Researcher: A valine in a glycine-rich loop of the target, ADP-ribose 1''-phosphate phosphatase, lies where two helices of a 64-residue minibinder meet the surface.

The target sequence is: MQAAVELSAIPTVAAQLGRVGSRFLEAISVYRGDITRLAVDAIVNAADTAVLGGGGVDGAIHRAAGPGLLAECRGLGGCATGQAKLTAGYGLPARHVIHAVGPVGEQPELLASAYRASLNVARDAGLRSVAFPCISTGVFGYPPDAAASVAVNTVRAWLDANPAAVDRVVFCVFNDRSARIYASLLLHSPQN

The starting binder is: MSEKERYIRRHLKGLKRVEGFLIEDAAKGDEDAKEELREVQRVMRILQELLDDGNDDNEDYKKF

The two are predicted to dock like this:
Amino acid sequence: MQAAVELSAIPTVAAQLGRVGSRFLEAISVYRGDITRLAVDAIVNAADTAVLGGGGVDGAIHRAAGPGLLAECRGLGGCATGQAKLTAGYGLPARHVIHAVGPVGEQPELLASAYRASLNVARDAGLRSVAFPCISTGVFGYPPDAAASVAVNTVRAWLDANPAAVDRVVFCVFNDRSARIYASLLLHSPQN
Amino acid sequence: MSEKERYIRRHLKGLKRVEGFLIEDAAKGDEDAKEELREVQRVMRILQELLDDGNDDNEDYKKF
């Protein structure tokens, strides 16, 4: 039986820092763990343009969701780099999957577009909690520090432009390096 | 430089940066980094072979 991680068990960055009053920090979490266990409205999948499954987090999401996810994905007709498409979550604790396609190699504009598109999809569907993996890192070849900077800056700007649209954005990281990078960015941001 | 060459070289440039971080983390005993390093190095070898073959009609590089 898959143990779900409830959003209430994931502290905001504000709570971790002992701070109150920052809307951004009260809307953001960094979570080290398995994104497929998160009981949120949507988890984001790091997909390629075919949106037919793959390795890494994409493979883990499909395995946990079960075969219905791939069946729905086949009907999507792919997804362009920098864009995102919504599916149901099937066997996942998350209600939905947002399949986002980040760039191959370091292309900041396309990576930012993938984050914006994912959040736009969530907003337009009335989804209020969204968890992101580290999009485009690993075999896609985006350096993790540069990718995290784009991720945090893009999400901050989106939340500023869309107040009250989303209650929580979770940055889900799988290793110590990414956890340290996200903590550093969120502690040193002048808009914290 | 061809479209294929530009695509592959951009990917390889990013992978070299990623490889450097993974080598450091793997040396510290991070098992997830060791596994990811093997995958990154495999993709780097395949991409280099595709650059070396010079066949601009071979689109295998887009599979990564």

How do they fit together?

Modeller: All structures and binding effects here are computed, not measured. That valine is the target's Val139. The binder's first helix runs from target Val104, past Val139 and Gly141, to Pro144 and Arg177, while its second helix also leans on Val139. Each design mutates the best binder so far, the parent.

Researcher: Take H11I with D32S. Binder His11 rests on target Val104 and hydrogen-bonds to the Val139 backbone, while Asp32 grazes target Phe174. What happens?

Modeller: Predicted affinity decreases sharply. Ile11 still meets Val104, but the hydrogen bond disappears, Ser32 finds no lasting partner, and binder Asp25 stops packing against target Arg177. Isoleucine's side chain cannot donate a hydrogen bond, which may explain part of the loss.

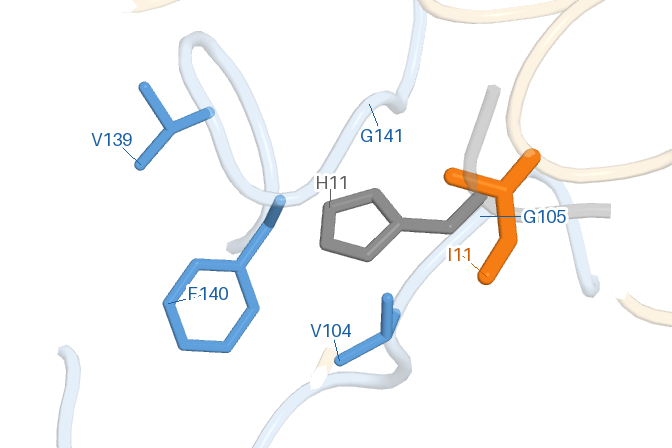
H11I beside target Val104 and Val139, with the old side chain gray, the new one orange and target residues blue. These views use one predicted model apiece and draw its polar contacts as dashes; the text goes by what most predictions agree on, which may be fewer bonds.

Researcher: What about H11M with F21E? Besides the histidine, that replaces Phe21, which lies against target Pro144 and Arg177.

Modeller: The pair is predicted to be very harmful, and the binder has no reliable placement. Methionine lacks histidine's donor and glutamate lacks a ring to cover the proline, so either could be responsible.

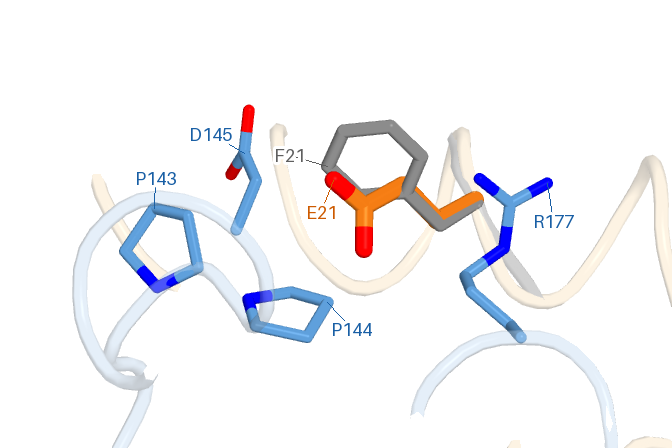
F21E, overlaid on the parent's pose, near target Pro144 and Arg177.

Researcher: Binder Leu15 sits on target Val139 and Gly141, and Glu24 forms a salt bridge with target Arg177. How do L15F and E24A fare?

Modeller: There is a large decrease in predicted affinity, with no dependable pose. Phenylalanine may be too bulky so near the loop backbone, and alanine cannot pair with arginine.

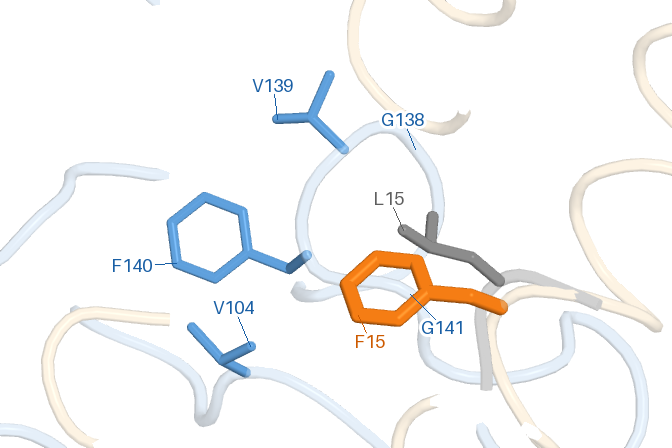
L15F near target Val139 and Gly141.

Researcher: And R10I with H11R? Arg10 touches target Gln107, and His11 has its Val104 and Val139 contacts.

Modeller: These are predicted to be strongly harmful, leaving the binding mode uncertain. Arginine can donate hydrogen bonds, but its flexible, charged side chain may be a poor substitute for a ring beside valines. Ile10's share is unknown.

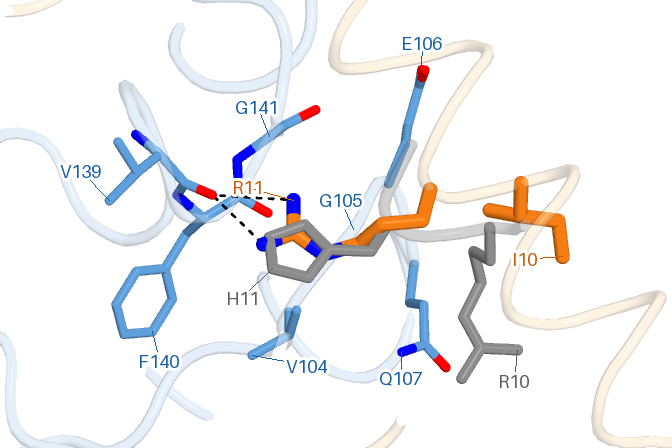
H11R and R10I near target Val104, Gln107 and Val139.

Researcher: Consider L15K, D32E and F64S. Leu15 covers target Val139 and Gly141, Asp32 brushes Phe174, and Phe64 just reaches Val104.

Modeller: Predicted affinity decreases steeply, and no convincing pose emerges. Burying lysine's charge against the loop is a plausible cost, though the other mutations may contribute.

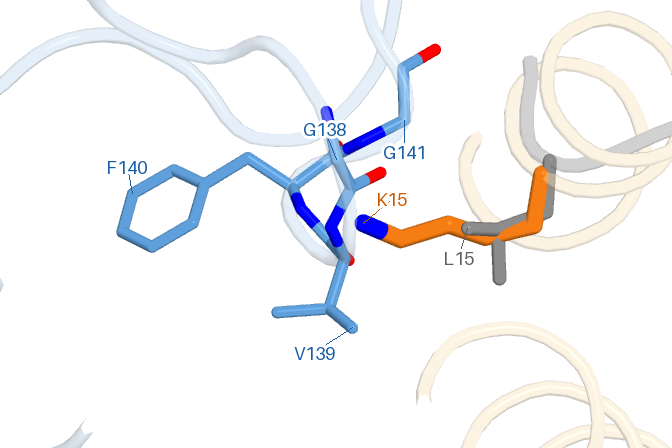
L15K, overlaid on the parent's pose, near target Val139 and Gly141.

Researcher: What of F21Y with V43L? Phe21 meets target Pro144 and Arg177, and Val43 meets Val139.

Modeller: The combination is predicted to be harmful, so the starting binder remains the parent. Tyr21 keeps the ring contacts and adds a hydrogen bond to target Asp145, Leu43 still touches Val139, and binder Asp25 loses its packing on Arg177. These contacts don't clearly explain the decline.

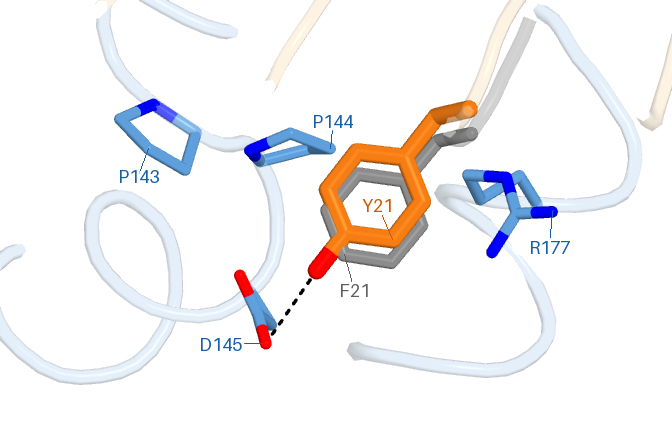
F21Y with target Pro144, Asp145 and Arg177.

Researcher: Suppose F21Y comes with H11W, changing the ring on target Pro144 and Arg177 and the one on Val104 and Val139.

Modeller: Predicted affinity increases, and this design becomes the parent. Trp11 preserves both the Val104 contact and the bond to the Val139 backbone, probably through its ring NH, while offering more nonpolar surface. Tyr21 again bonds to Asp145, and Asp25 again loses its packing. Since both designs share Tyr21, their difference points to Trp11 helping, Leu43 hurting, or both.

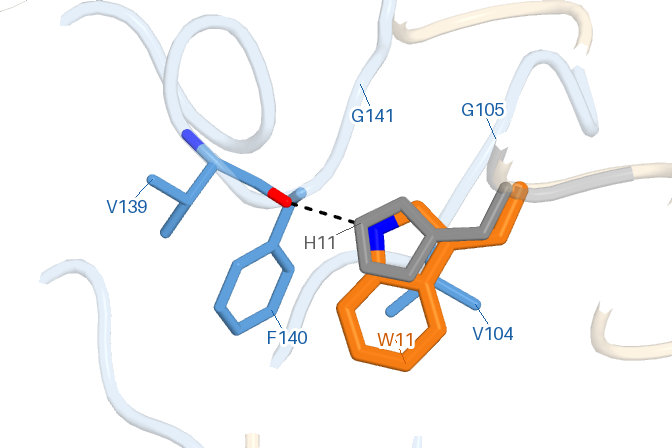
H11W beside target Val104 and Val139.

Researcher: From there, what do Y7F, V18R and Y21H do? Tyr7 lies on target Val104, Val18 on Gly141, and Tyr21 spans Pro144, Asp145 and Arg177.

Modeller: Together they are predicted to be very harmful, and the pose becomes unreliable. Arginine may not fit where valine sat close against a glycine, and histidine may fall short of Asp145. The mutations cannot be separated.

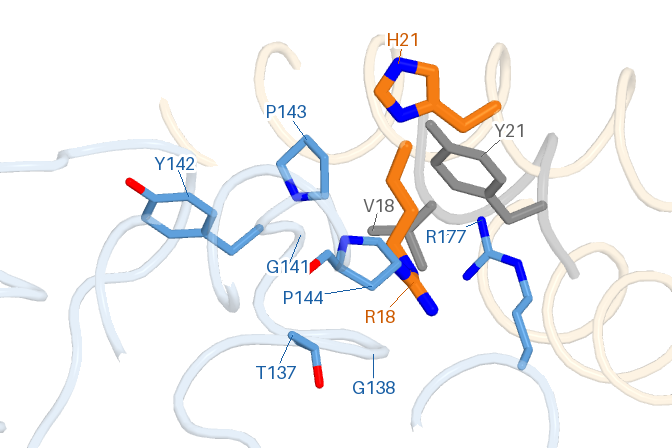
V18R and Y21H near target Gly141, Pro144 and Arg177.

Researcher: How about W11R with E36D? Trp11 holds target Val104 and the Val139 backbone, while Glu36 skims Thr137 and Gly138.

Modeller: Predicted affinity decreases greatly, without a trustworthy placement. Both designs with Arg11 behave this way, suggesting that this spot wants more than a hydrogen-bond donor, although neither tests arginine alone.

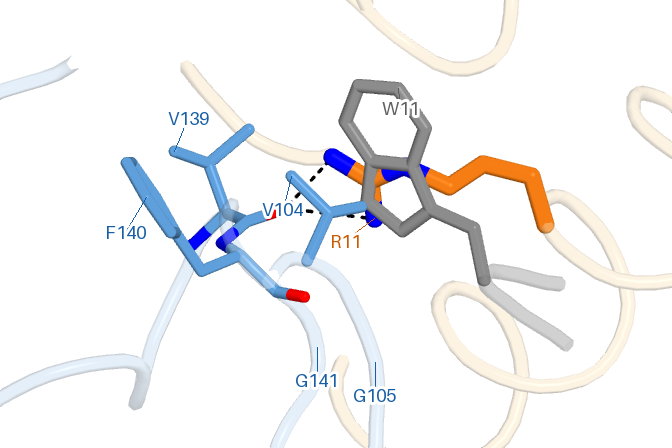
W11R near target Val104 and Val139.

Researcher: Take R10L, V18I and E39K. Arg10 contacts target Gln107, Val18 contacts Gly141, and Glu39 only brushes Val139.

Modeller: The set is predicted to be helpful, and all three carry into the new parent. Ile18 reaches target Tyr142 and Pro143 as well as Gly141, so its extra carbon may fill a gap. Leu10 keeps Gln107, Lys39 remains marginal, and binder Val40 loses touch with Val139. No single mutation can take the credit.

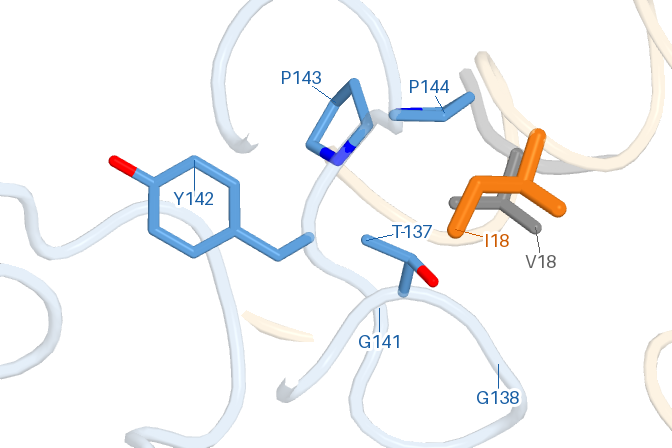
V18I beside target Gly141, Tyr142 and Pro143.

Researcher: What follows from W11H, G14I and R17L? Trp11 sits at target Val104 and Val139, and Gly14 grazes Gly141 and Pro143. Arg17 lies on Pro143 and forms salt bridges with Glu106 and Asp145.

Modeller: Predicted affinity decreases markedly, and the binder sits differently. His11 bonds to the backbone of target Gly138 and Val139 and touches Gly141, but neither Ile14 nor Leu17 holds a contact. Added bulk at position 14 may displace the helix, while leucine gives up the charge pairing.

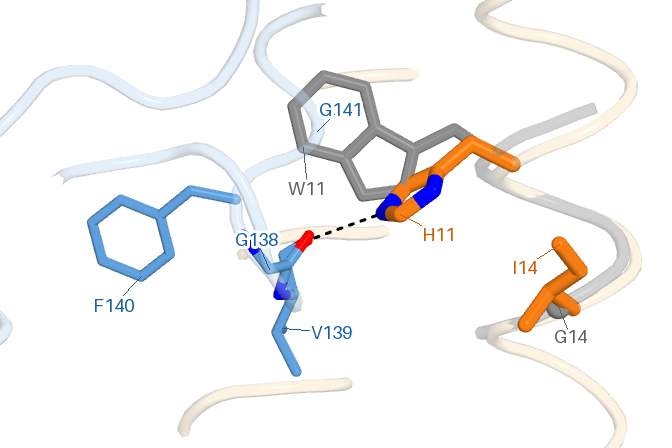
W11H and G14I near target Gly138, Val139 and Gly141, with the old binder overlaid on the new pose.

Researcher: And R17Y with E24D? Arg17 has those links to target Glu106, Asp145 and Pro143, and Glu24 pairs with Arg177.

Modeller: This design is predicted to be very harmful. Tyr17 retains only Pro143, and Asp24 has no stable partner. Tyrosine lacks the positive charge, and aspartate is probably too short despite keeping the negative one.

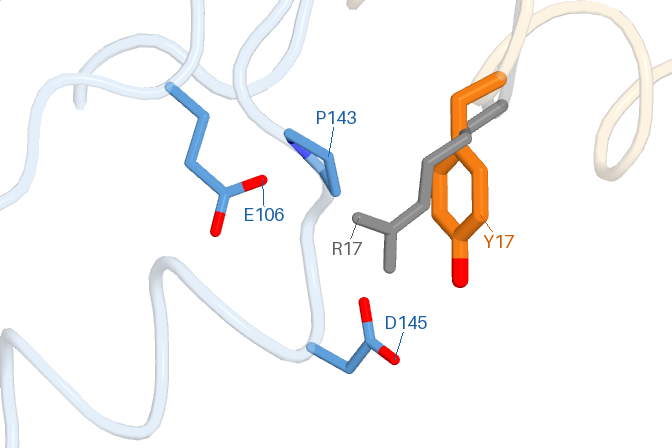
R17Y with target Glu106, Pro143 and Asp145.

Researcher: Asp25 also forms a salt bridge with target Arg177, and Lys63 lightly touches target Asp48. What do D25Y and K63A bring?

Modeller: A large decrease in predicted affinity. Tyr25 lies against Arg177, and Ala63 loses Asp48. Binder Glu24 also loses its bridge to Arg177, while binder Asp30 gains one, which apparently does not compensate for the original acidic pair.

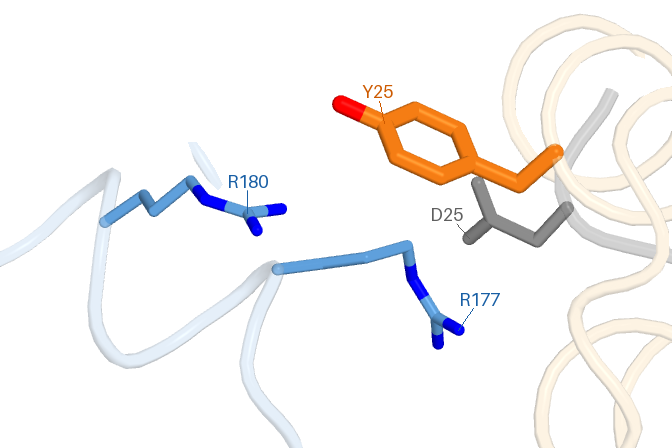
D25Y near target Arg177 and Arg180.

Researcher: How do L10V and F64N compare? Leu10 rests on target Gln107, and Phe64 grazes Val104 and Phe140.

Modeller: They are predicted to be harmful, so the parent stays. Val10 touches target Gly105 instead of Gln107, and Asn64 makes no persistent contact. Shorter reach at 10 and lost nonpolar surface at 64 could both matter.

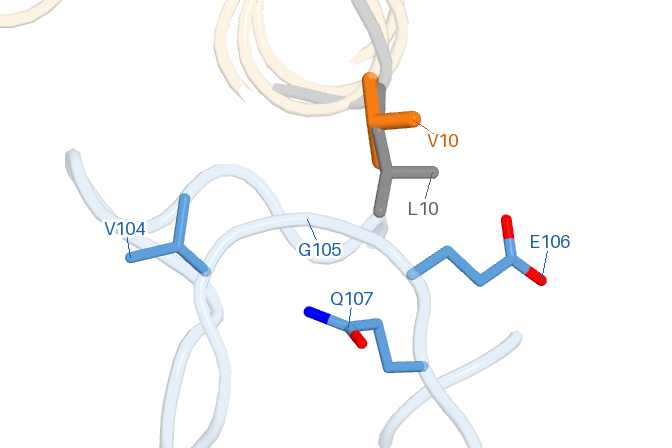
L10V near target Gly105 and Gln107.

Researcher: What about Y7L with F64Y? Tyr7 lies on target Val104, and Phe64 has that light touch on Val104 and Phe140.

Modeller: Predicted affinity increases, and both mutations are kept. Leu7 maintains the Val104 contact, while Tyr64 settles against target Val104, Val139 and Phe140. Fuller coverage of this nonpolar patch is a likely reason, though the smaller residue at 7 may play a part.

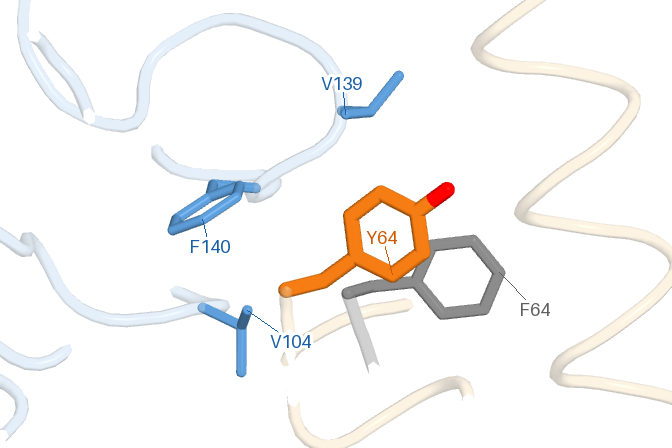
F64Y with target Val104, Val139 and Phe140.

Researcher: Which design is best overall?

Modeller: That one, carrying Y7L, R10L, H11W, V18I, F21Y, E39K and F64Y. Its predicted affinity is far above the starting binder's, and its modelled interface is confident.

Its sequence is: MSEKERLIRLWLKGLKRIEGYLIEDAAKGDEDAKEELRKVQRVMRILQELLDDGNDDNEDYKKY

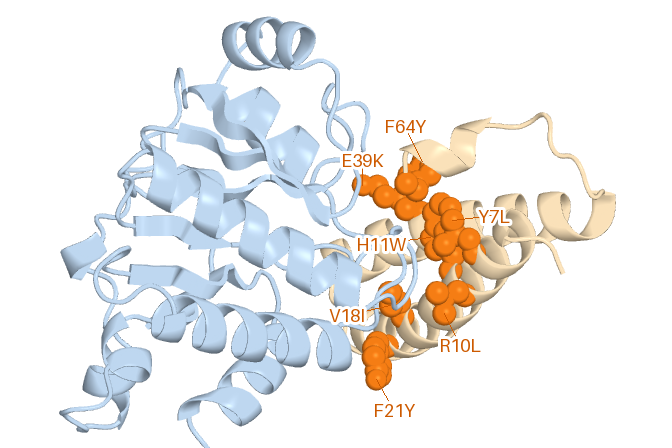
The final complex, with the target pale blue, the binder pale orange and side chains that differ from the start as orange spheres.

Researcher: So what does this target want from a binder?

Modeller: The predictions favor nonpolar cover for its loops, with binder Leu7, Trp11 and Tyr64 around target Val104, and Leu10 reaching Gln107. Position 11 appears to need a ring that can donate a hydrogen bond to the Val139 backbone. Moderately sized aliphatic residues, Leu15, Ile18 and Val43, suit the target's stretch from Val139 to Pro143, and Tyr21 both covers Pro144 and bonds to Asp145. Complementary charges complete the interface: binder Arg17 for target Asp145, and Glu24 and Asp25 for target Arg177.

Because mutations come in groups, the cautions are inferences. The predictions argue against charged residues at binder positions 11, 15, 18 and 21, extra bulk at 14 and 15, a small polar residue at 64, and shortening or neutralizing the side chains that form the salt bridges.